# Designing a minibinder against a Hyphomicrobium DUF3572 protein

How does a small helical protein grip a surface that is part greasy and part acidic? That was the problem posed by this site on a DUF3572 domain-containing protein from an unclassified Hyphomicrobium. Nonpolar side chains favor burial, while carboxylates resist losing their water unless offered a partner.

The target sequence: MCALKADRPKGLTREAAETIAIQAIGFLAEDPNRIGRFMALTGLEPDTLFAGAETAPVQVAVLDYLLSDESLLMVFSGHAALDPPAISAARALLDGAGHGGHD

The starting design, a 75-residue minibinder: SAREARRRRFAPFREWLGGKGEENLRELTALRDRFRARWEEAVREGPAAAGRIRSLEIQLDTVARLREFVRQAMA

Backbone model:
């Protein structure tokens, strides 16, 4: 294990998280079977997927899909050169509803 | 060929995707234009925005591949 000397990636920006989600859409699209299954499971049509590609509901949905399928997640992780924890963190950031309403 | 066999197996999905090809390309072009504008802004900010520049370049590359995916489905 090569432990990073720096702090954990607490500086994940919304832009970086969105980039991960958009990469995930592109990864699925490289295989019509994968993106077809994703759209069938979510009920998304292609134009809705593309029109919403920068929206949280679509981005969370695609990341949830990958996070629910470990073998697919590992393939995406390797191709994108991302660790699964970064993908999970991106999903959590993008799904960040207003939980801090009292702060 | 393997490509041709795959096209035939997914013909109903490809036909549906390609049947709305102009709508799909329009949405992806709008997305590309928004990402490009953000990329241009980040480039103007200079080296301090290197991470954002890299992120936006990845986003732009992804949209280009999605546009190609739709074009192939329209063919």
């Amino acid at each position: 294990m090569c432990a990073l000397k720096a702090d954990r990636p607490k500086g994940l920006t919304r832009e970086a998280a969105e980039t991960i989600a958009i990469q995930a859409i592109g990864f699925l699209a490289e295989d019509p079977n994968r993106i077809g299954r994703f759209m069938a499971l979510t009920g998304l049509e292609p134009d809705t997927l593309f029109a919403g590609a920068e929206t949280a509901p679509v981005q969370v949905a695609v990341l949830d899909y990958l996070l629910s399928d470990e073998s697919l997640l590992m393939v995406f992780s390797g191709h994108a050169a991302l660790d699964p924890p970064a993908i999970s963190a991106a999903r959590a950031l993008l799904d960040g509803a207003g939980h801090g309403g009292h702060d | 060929s393997a490509r041709e066999a795959r096209r035939r197996r997914f013909a109903p999905f490809r036909e549906w995707l390609g049947g709305k090809g102009e709508e799909n390309l329009r949405e992806l072009t709008a997305l590309r234009d928004r990402f490009r504008a953000r990329w241009e802004e980040a480039v103007r900010e200079g080296p301090a925005a290197a991470g954002r520049i890299r992120s936006l370049e990845i986003q732009l590359d992804t949209v280009a591949r999605l546009r190609e995916f739709v074009r192939q489905a329209m063919a």

All structures and effects here were computed from a prediction of the interface, and none was measured.

Every changed residue belonged to the binder, and every contact partner named belonged to the target. Each round was compared with the reference, the best design so far.

Round 1. Trp16 to Gln, Glu23 to Leu, Arg52 to Leu and Gln59 to Leu came first. Trp16, in helix 1, had rested on target Glu45 and Pro46, and Glu23, in helix 2, near Asp47. In helix 3, Arg52 had paired with Glu15 and Gln59 had hydrogen-bonded to Thr19. The predicted binding verdict was strongly unfavorable. No reliable pose emerged, perhaps because leucines could replace neither polar bond.

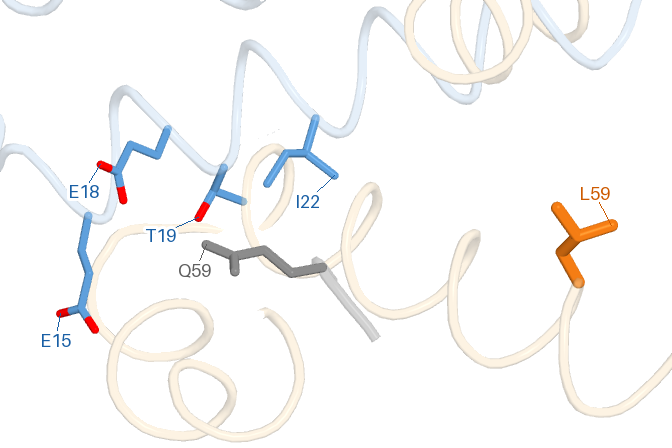
Gln59 to Leu is overlaid on the reference pose, with the old side chain gray, the new one orange, and target Glu15, Glu18, Thr19 and Ile22 blue. Here and below, any dashes link polar atoms that lie close in one sampled model; the description keeps to bonds found in a majority of the models.

Round 2. Glu23 to Asp, Asn24 to Ser and Leu28 to Ile in helix 2 accompanied Leu66 to Arg in helix 3. Asn24 and Leu28 had both lain against target Phe50, which Leu66 grazed. The modelled interaction lost much of its strength, and the binder's placement became uncertain. Arginine may have brought charge into a nonpolar patch.

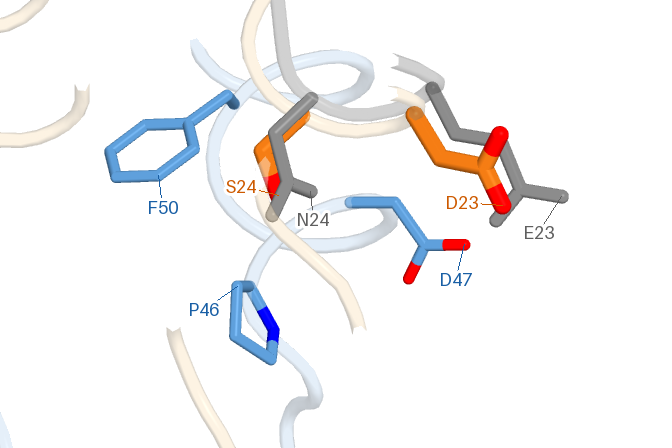
Asn24 to Ser and Glu23 to Asp appear beside target Pro46, Asp47 and Phe50.

Round 3. The changes were Lys20 to Met, Asn24 to Phe, Arg52 to Glu and Arg65 to Glu. Lys20, in a loop, had brushed target Glu45, while the arginines had formed salt bridges with Glu15 and Glu30. Together these were a large predicted loss for binding. The complex was unresolved, but both charge reversals plausibly turned attraction into repulsion.

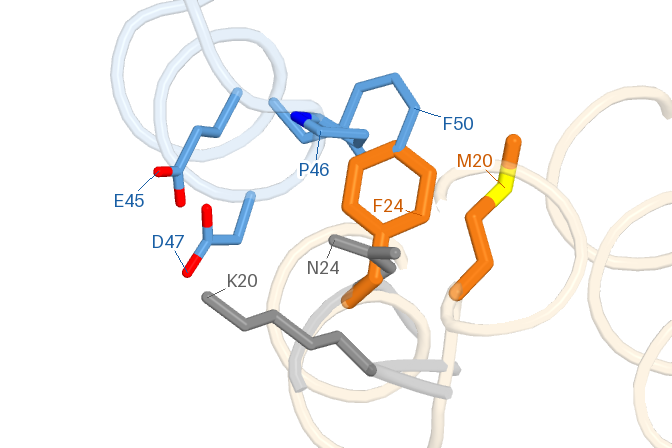
Asn24 to Phe and Lys20 to Met are overlaid on the reference pose near target Glu45, Pro46, Asp47 and Phe50.

Round 4. Trp16 to Leu, Glu27 to Leu, Gln59 to Lys and Phe69 to Glu touched all three helices. Glu27 had leaned on target Phe50 and Ala51, Gln59 on Thr19 and Ile22, and Phe69 on Ala29. The computed verdict was heavily against the variant, which had no dependable pose. Losing two aromatic rings may have cost too much packing.

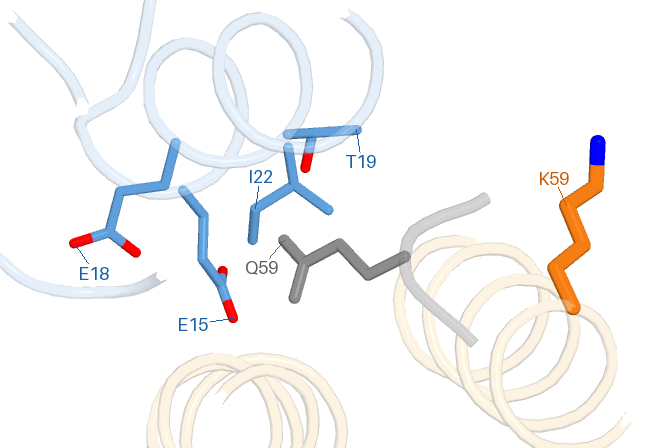
Gln59 to Lys is superimposed on the reference pose by target Glu15, Glu18, Thr19 and Ile22.

Round 5. Next came Arg6 to Asn, Leu28 to Phe, Arg52 to Leu and Leu66 to Ile. Arg6 had lacked a steady partner, Arg52 had bridged to target Glu15, and both leucines had bordered Phe50. The predicted interaction fell far below the reference, with no clear docking. Reshaped side chains might have fitted poorly, though the missing charge was also a suspect.

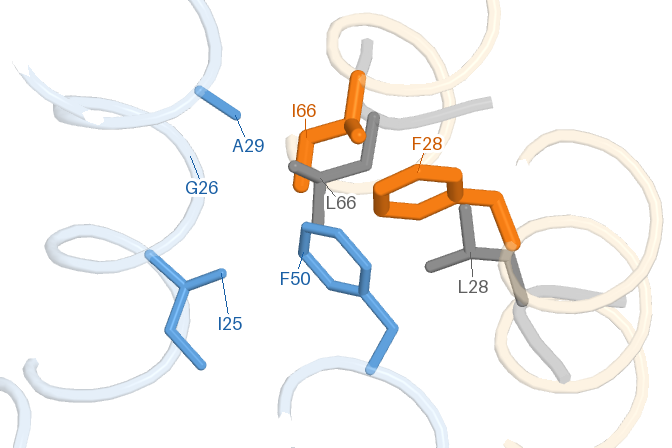
Leu66 to Ile and Leu28 to Phe appear with target Ile25, Gly26, Ala29 and Phe50.

Round 6. Phe13 to Glu, Glu27 to Gly, Arg34 to Asp and Leu66 to Tyr were combined. Phe13, in helix 1, had covered target Ile35 and Met39, and Arg34, in helix 2, had paired with Glu54. This was a major loss for modelled binding, leaving no trustworthy pose. Acids probably suited neither spot, and glycine could have loosened helix 2.

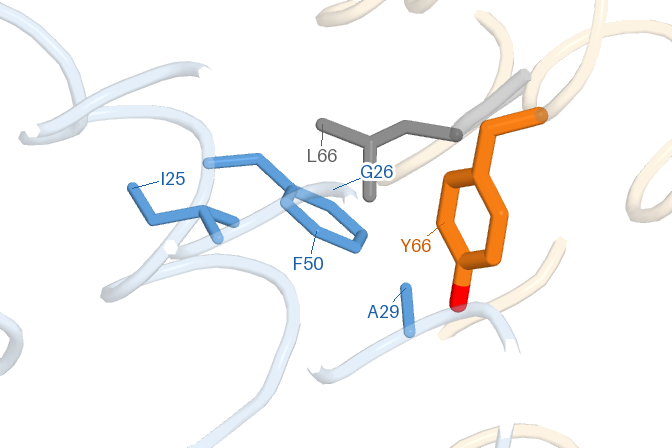
Leu66 to Tyr is placed on the reference pose among target Ile25, Gly26, Ala29 and Phe50.

Round 7. The changes were Trp16 to His, Ile58 to Arg, Gln59 to Lys and Val70 to His. Trp16 had contacted target Glu45 and Pro46, Ile58 had met Thr19 and Gln23, Gln59 had bonded to Thr19, and Val70 had touched Phe50. The predicted verdict was strongly favorable, and this variant became the reference. His16 hydrogen-bonded to the Gly36 backbone and nestled against Met39, Ala40 and Pro46. Lys59 formed a salt bridge with Glu18, while Arg58 and His70 kept their predecessors' partners. Binder Arg9 and Phe10 also reached target Pro32. The new polar bonds probably helped, but no change was isolated, and Lys59 had not rescued round 4.

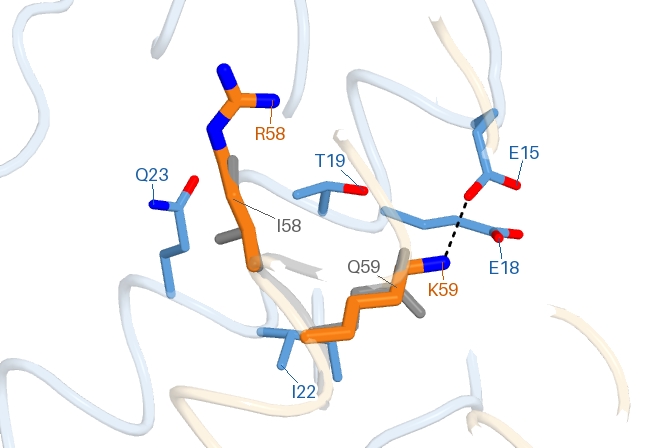
Gln59 to Lys and Ile58 to Arg face target Glu15, Glu18, Thr19, Ile22 and Gln23.

Round 8. Ala2 to Leu, Pro12 to Ala, Arg58 to Ile and Arg65 to Glu followed. Pro12, in helix 1, had touched target Asn33, and Arg58 had lain across Thr19 and Gln23; the others had no steady partners. The computed interaction weakened sharply, and the pose became unreliable. Shedding positive charge may have hurt against this acidic face.

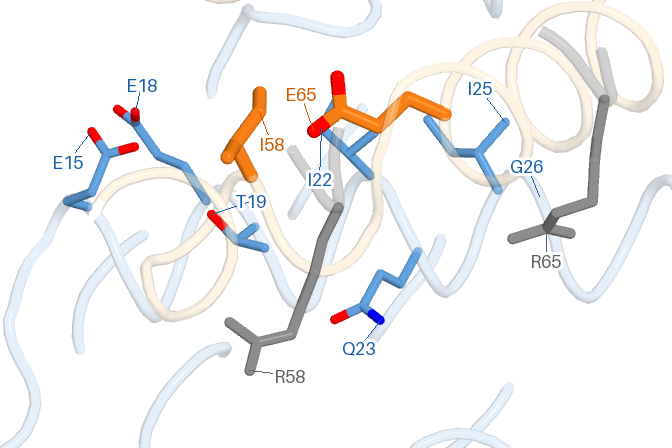
Arg58 to Ile and Arg65 to Glu are overlaid on the reference pose along target Thr19, Ile22, Gln23 and Gly26.

Round 9. Pro12 to Ala and Arg58 to Ile returned, with Arg52 to Glu and Phe69 to Glu. Arg52 had rested against target Glu15, and Phe69 against Ala29, Pro32 and Ile35. The set was a steep predicted loss for binding, without a settled pose. A carboxylate was presumably a poor substitute for a ring among three nonpolar neighbors.

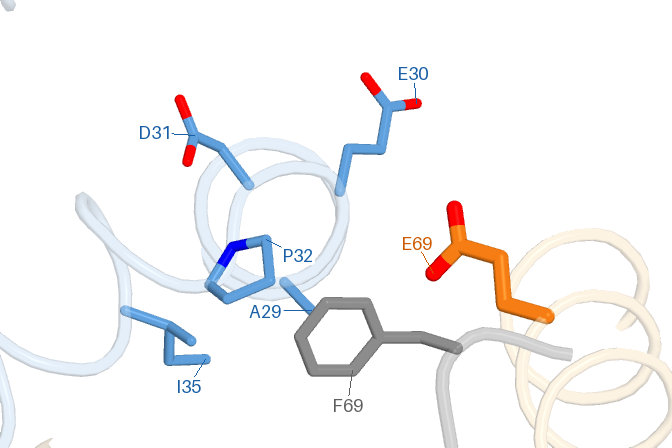
Phe69 to Glu appears with target Ala29, Glu30, Asp31, Pro32 and Ile35.

Round 10. The changes were Phe10 to Leu, Arg38 to Ser, Arg65 to Lys and Phe69 to Asp. Both phenylalanines had touched target Pro32, and Arg38, in helix 2, had bridged to Glu54. The modelled verdict was decidedly unfavorable. No firm placement emerged, possibly because Pro32 lost two rings and serine could not replace the salt bridge.

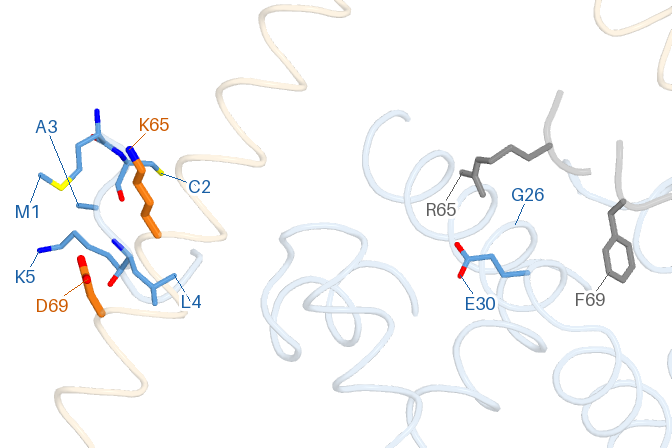
Phe69 to Asp and Arg65 to Lys are overlaid on the reference pose, with target Met1 through Lys5, Gly26 and Glu30.

Round 11. Glu27 to Phe, Arg34 to Gln, Arg38 to Lys and Arg58 to Lys went in together. Glu27 had touched target Ala51, Arg34 and Arg38 had shared Glu54, and Arg58 had met Thr19 and Gln23. The predicted interaction was far weaker than the reference's, and its geometry uncertain. Glutamine and lysine may not have matched arginine's reach and forked hydrogen bonding.

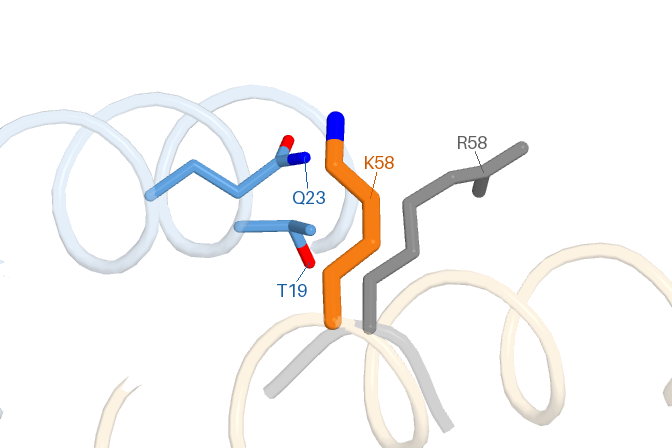
Arg58 to Lys is superimposed on the reference pose beside target Thr19 and Gln23.

Round 12. Glu15 to Arg, Glu27 to Phe, Gly51 to Asp and His70 to Val were tried next. Binder Glu15 and Gly51 had no steady partners, Glu27 had touched target Ala51, and His70 had touched Phe50. This was a gain for predicted binding, and the variant became the reference. Phe27 spread across Asp47, Phe50 and Ala51, Val70 stayed on Phe50, and Arg15 and Asp51 made no lasting contact. Wider aromatic packing was a plausible, unproven cause. Phe27 had also appeared in round 11, suggesting that the accompanying changes mattered.

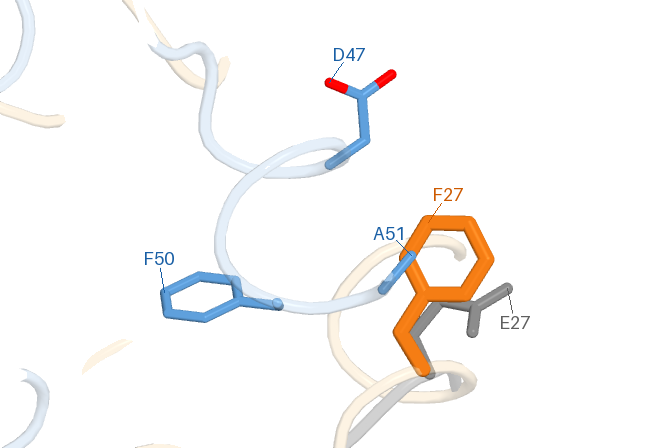
Glu27 to Phe appears against target Asp47, Phe50 and Ala51.

Round 13. The changes were His16 to Leu, Phe27 to Pro, Arg52 to Glu and Phe69 to Glu. His16 had bonded to the target's Gly36 backbone, Arg52 had skimmed Glu15, and the rings had covered the Phe50 and Pro32 patches. The computed verdict was very unfavorable, with no credible pose. Leucine could not supply that bond, and proline probably distorted helix 2.

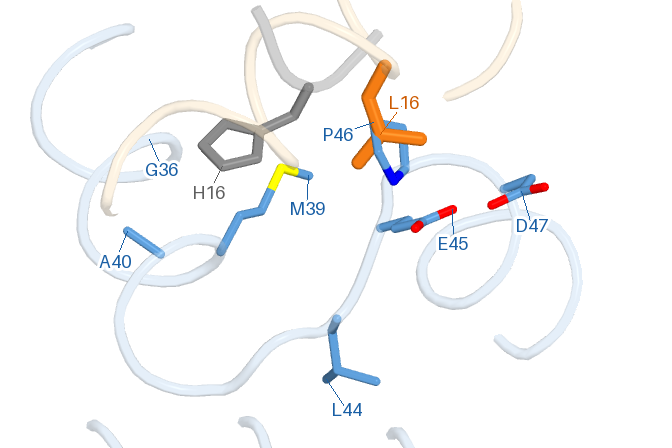
His16 to Leu is overlaid on the reference pose near target Gly36, Met39, Ala40 and Pro46.

Round 14. Phe13 to Ile, Lys20 to Ala, Arg38 to Met and Arg58 to Gln were combined. Phe13 had spanned target Ile35, Met39, Pro46 and Phe50, while Lys20 had paired with Asp47 and Arg38 with Glu54. The modelled interaction lost considerable strength and had no assured pose. Removing three positive charges and a well-surrounded ring could each have contributed.

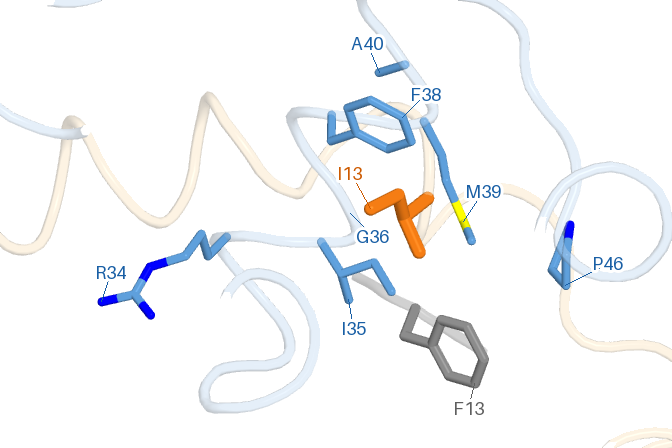
Phe13 to Ile is placed on the reference pose among target Ile35, Gly36, Met39 and Pro46.

Round 15. His16 to Tyr came with Arg34 to Ile, Arg38 to Ala and Leu56 to Ile. His16 had sat by target Gly36 and Met39, both arginines had held Glu54, and Leu56 had brushed Glu15. The result was a large predicted loss for binding, with docking unresolved. Glu54 was presumably left unpaired, and tyrosine may have been too long for histidine's niche.

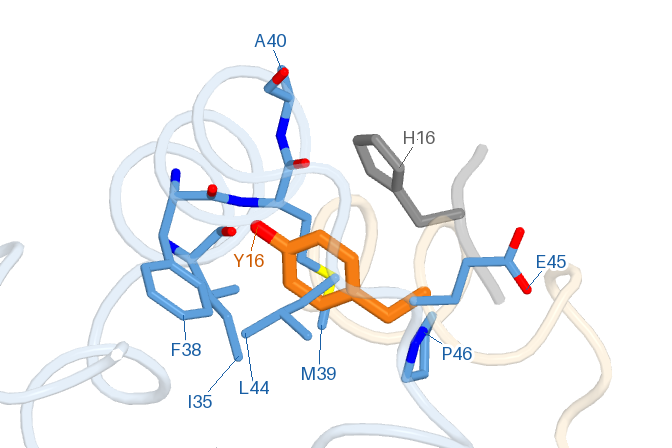
His16 to Tyr is overlaid on the reference pose by target Met39, Ala40, Glu45 and Pro46.

Round 16. The changes were Pro12 to Ala, Arg52 to Glu, Thr62 to Val and Phe69 to Glu. Pro12 had touched target Pro32 and Asn33, Arg52 had skimmed Glu15, Thr62 had met Ile22, and Phe69 had covered Ala29, Pro32 and Ile35. The predicted verdict was strongly unfavorable. Ala12 lost contact, Glu52 crowded the like-charged Glu15, Glu69 only grazed Ala29 and Glu30, and His16 lost its backbone bond. These costs apparently outweighed Val62 reaching Gln23 and new salt bridges from Arg38 to Glu15 and Arg65 to Glu30.

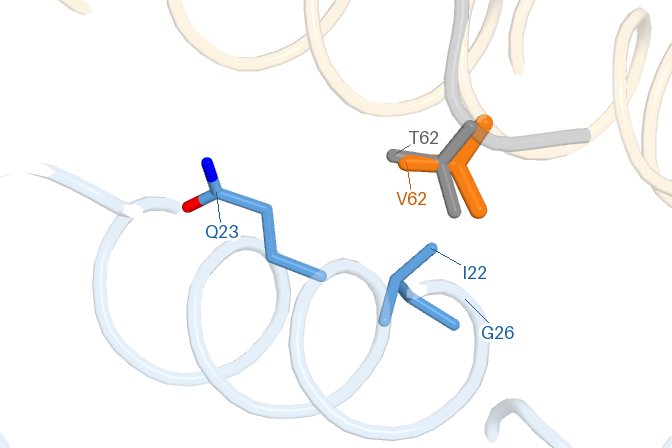
Thr62 to Val appears beside target Ile22, Gln23 and Gly26.

Round 17. Leu17 to Ile, Leu28 to Met, Arg52 to Lys and Arg58 to Tyr were tried together. The old residues had met target Pro46, Phe50, Glu15 and the Thr19–Gln23 pair, respectively. The computed interaction dropped far below the reference. All four replacements kept those partners, although Pro12 slipped off target Pro32 and Asn33, and Leu66 off Gly26. The contacts did little to explain so large a fall.

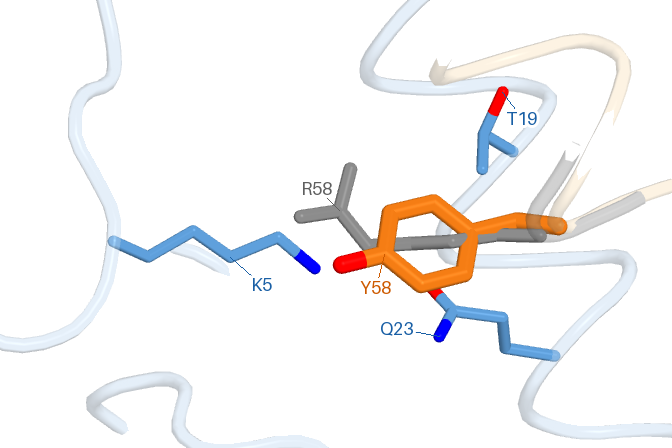
Arg58 to Tyr appears with target Lys5, Thr19 and Gln23.

The best design overall came from round 12, with a confidently modelled interface and far better predicted binding than the start. It carried His16, Arg58 and Lys59 from round 7, plus Arg15, Phe27 and Asp51.

Its sequence: SAREARRRRFAPFRRHLGGKGEENLRFLTALRDRFRARWEEAVREGPAAADRIRSLERKLDTVARLREFVRQAMA

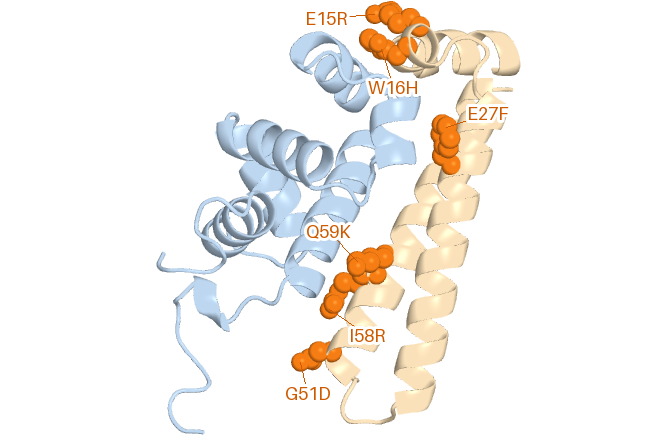
The final complex shows the target in pale blue and the binder in pale orange, with side chains that differ from the start as orange spheres.

So what did this target want? Because changes came in groups, the lessons were inferences. The predictions favored aromatic rings on its nonpolar patches: binder Phe13 on Ile35 and Met39, Phe27 on Phe50, and Phe69 on Ala29, Pro32 and Ile35, supported by Pro12 and aliphatic residues at 17, 28, 66 and 70. They favored a compact hydrogen-bonding ring at 16, facing the Gly36 backbone, and arginine at 58, across Thr19 and Gln23. Target acids were best met with positive charge: Lys20 for Asp47, Arg34 and Arg38 for Glu54, and Lys59 for Glu18. The predictions went against variants that placed acids at 13, 34, 52, 65 or 69, stripped the arginines from Glu54, or put glycine or proline into the middle of helix 2.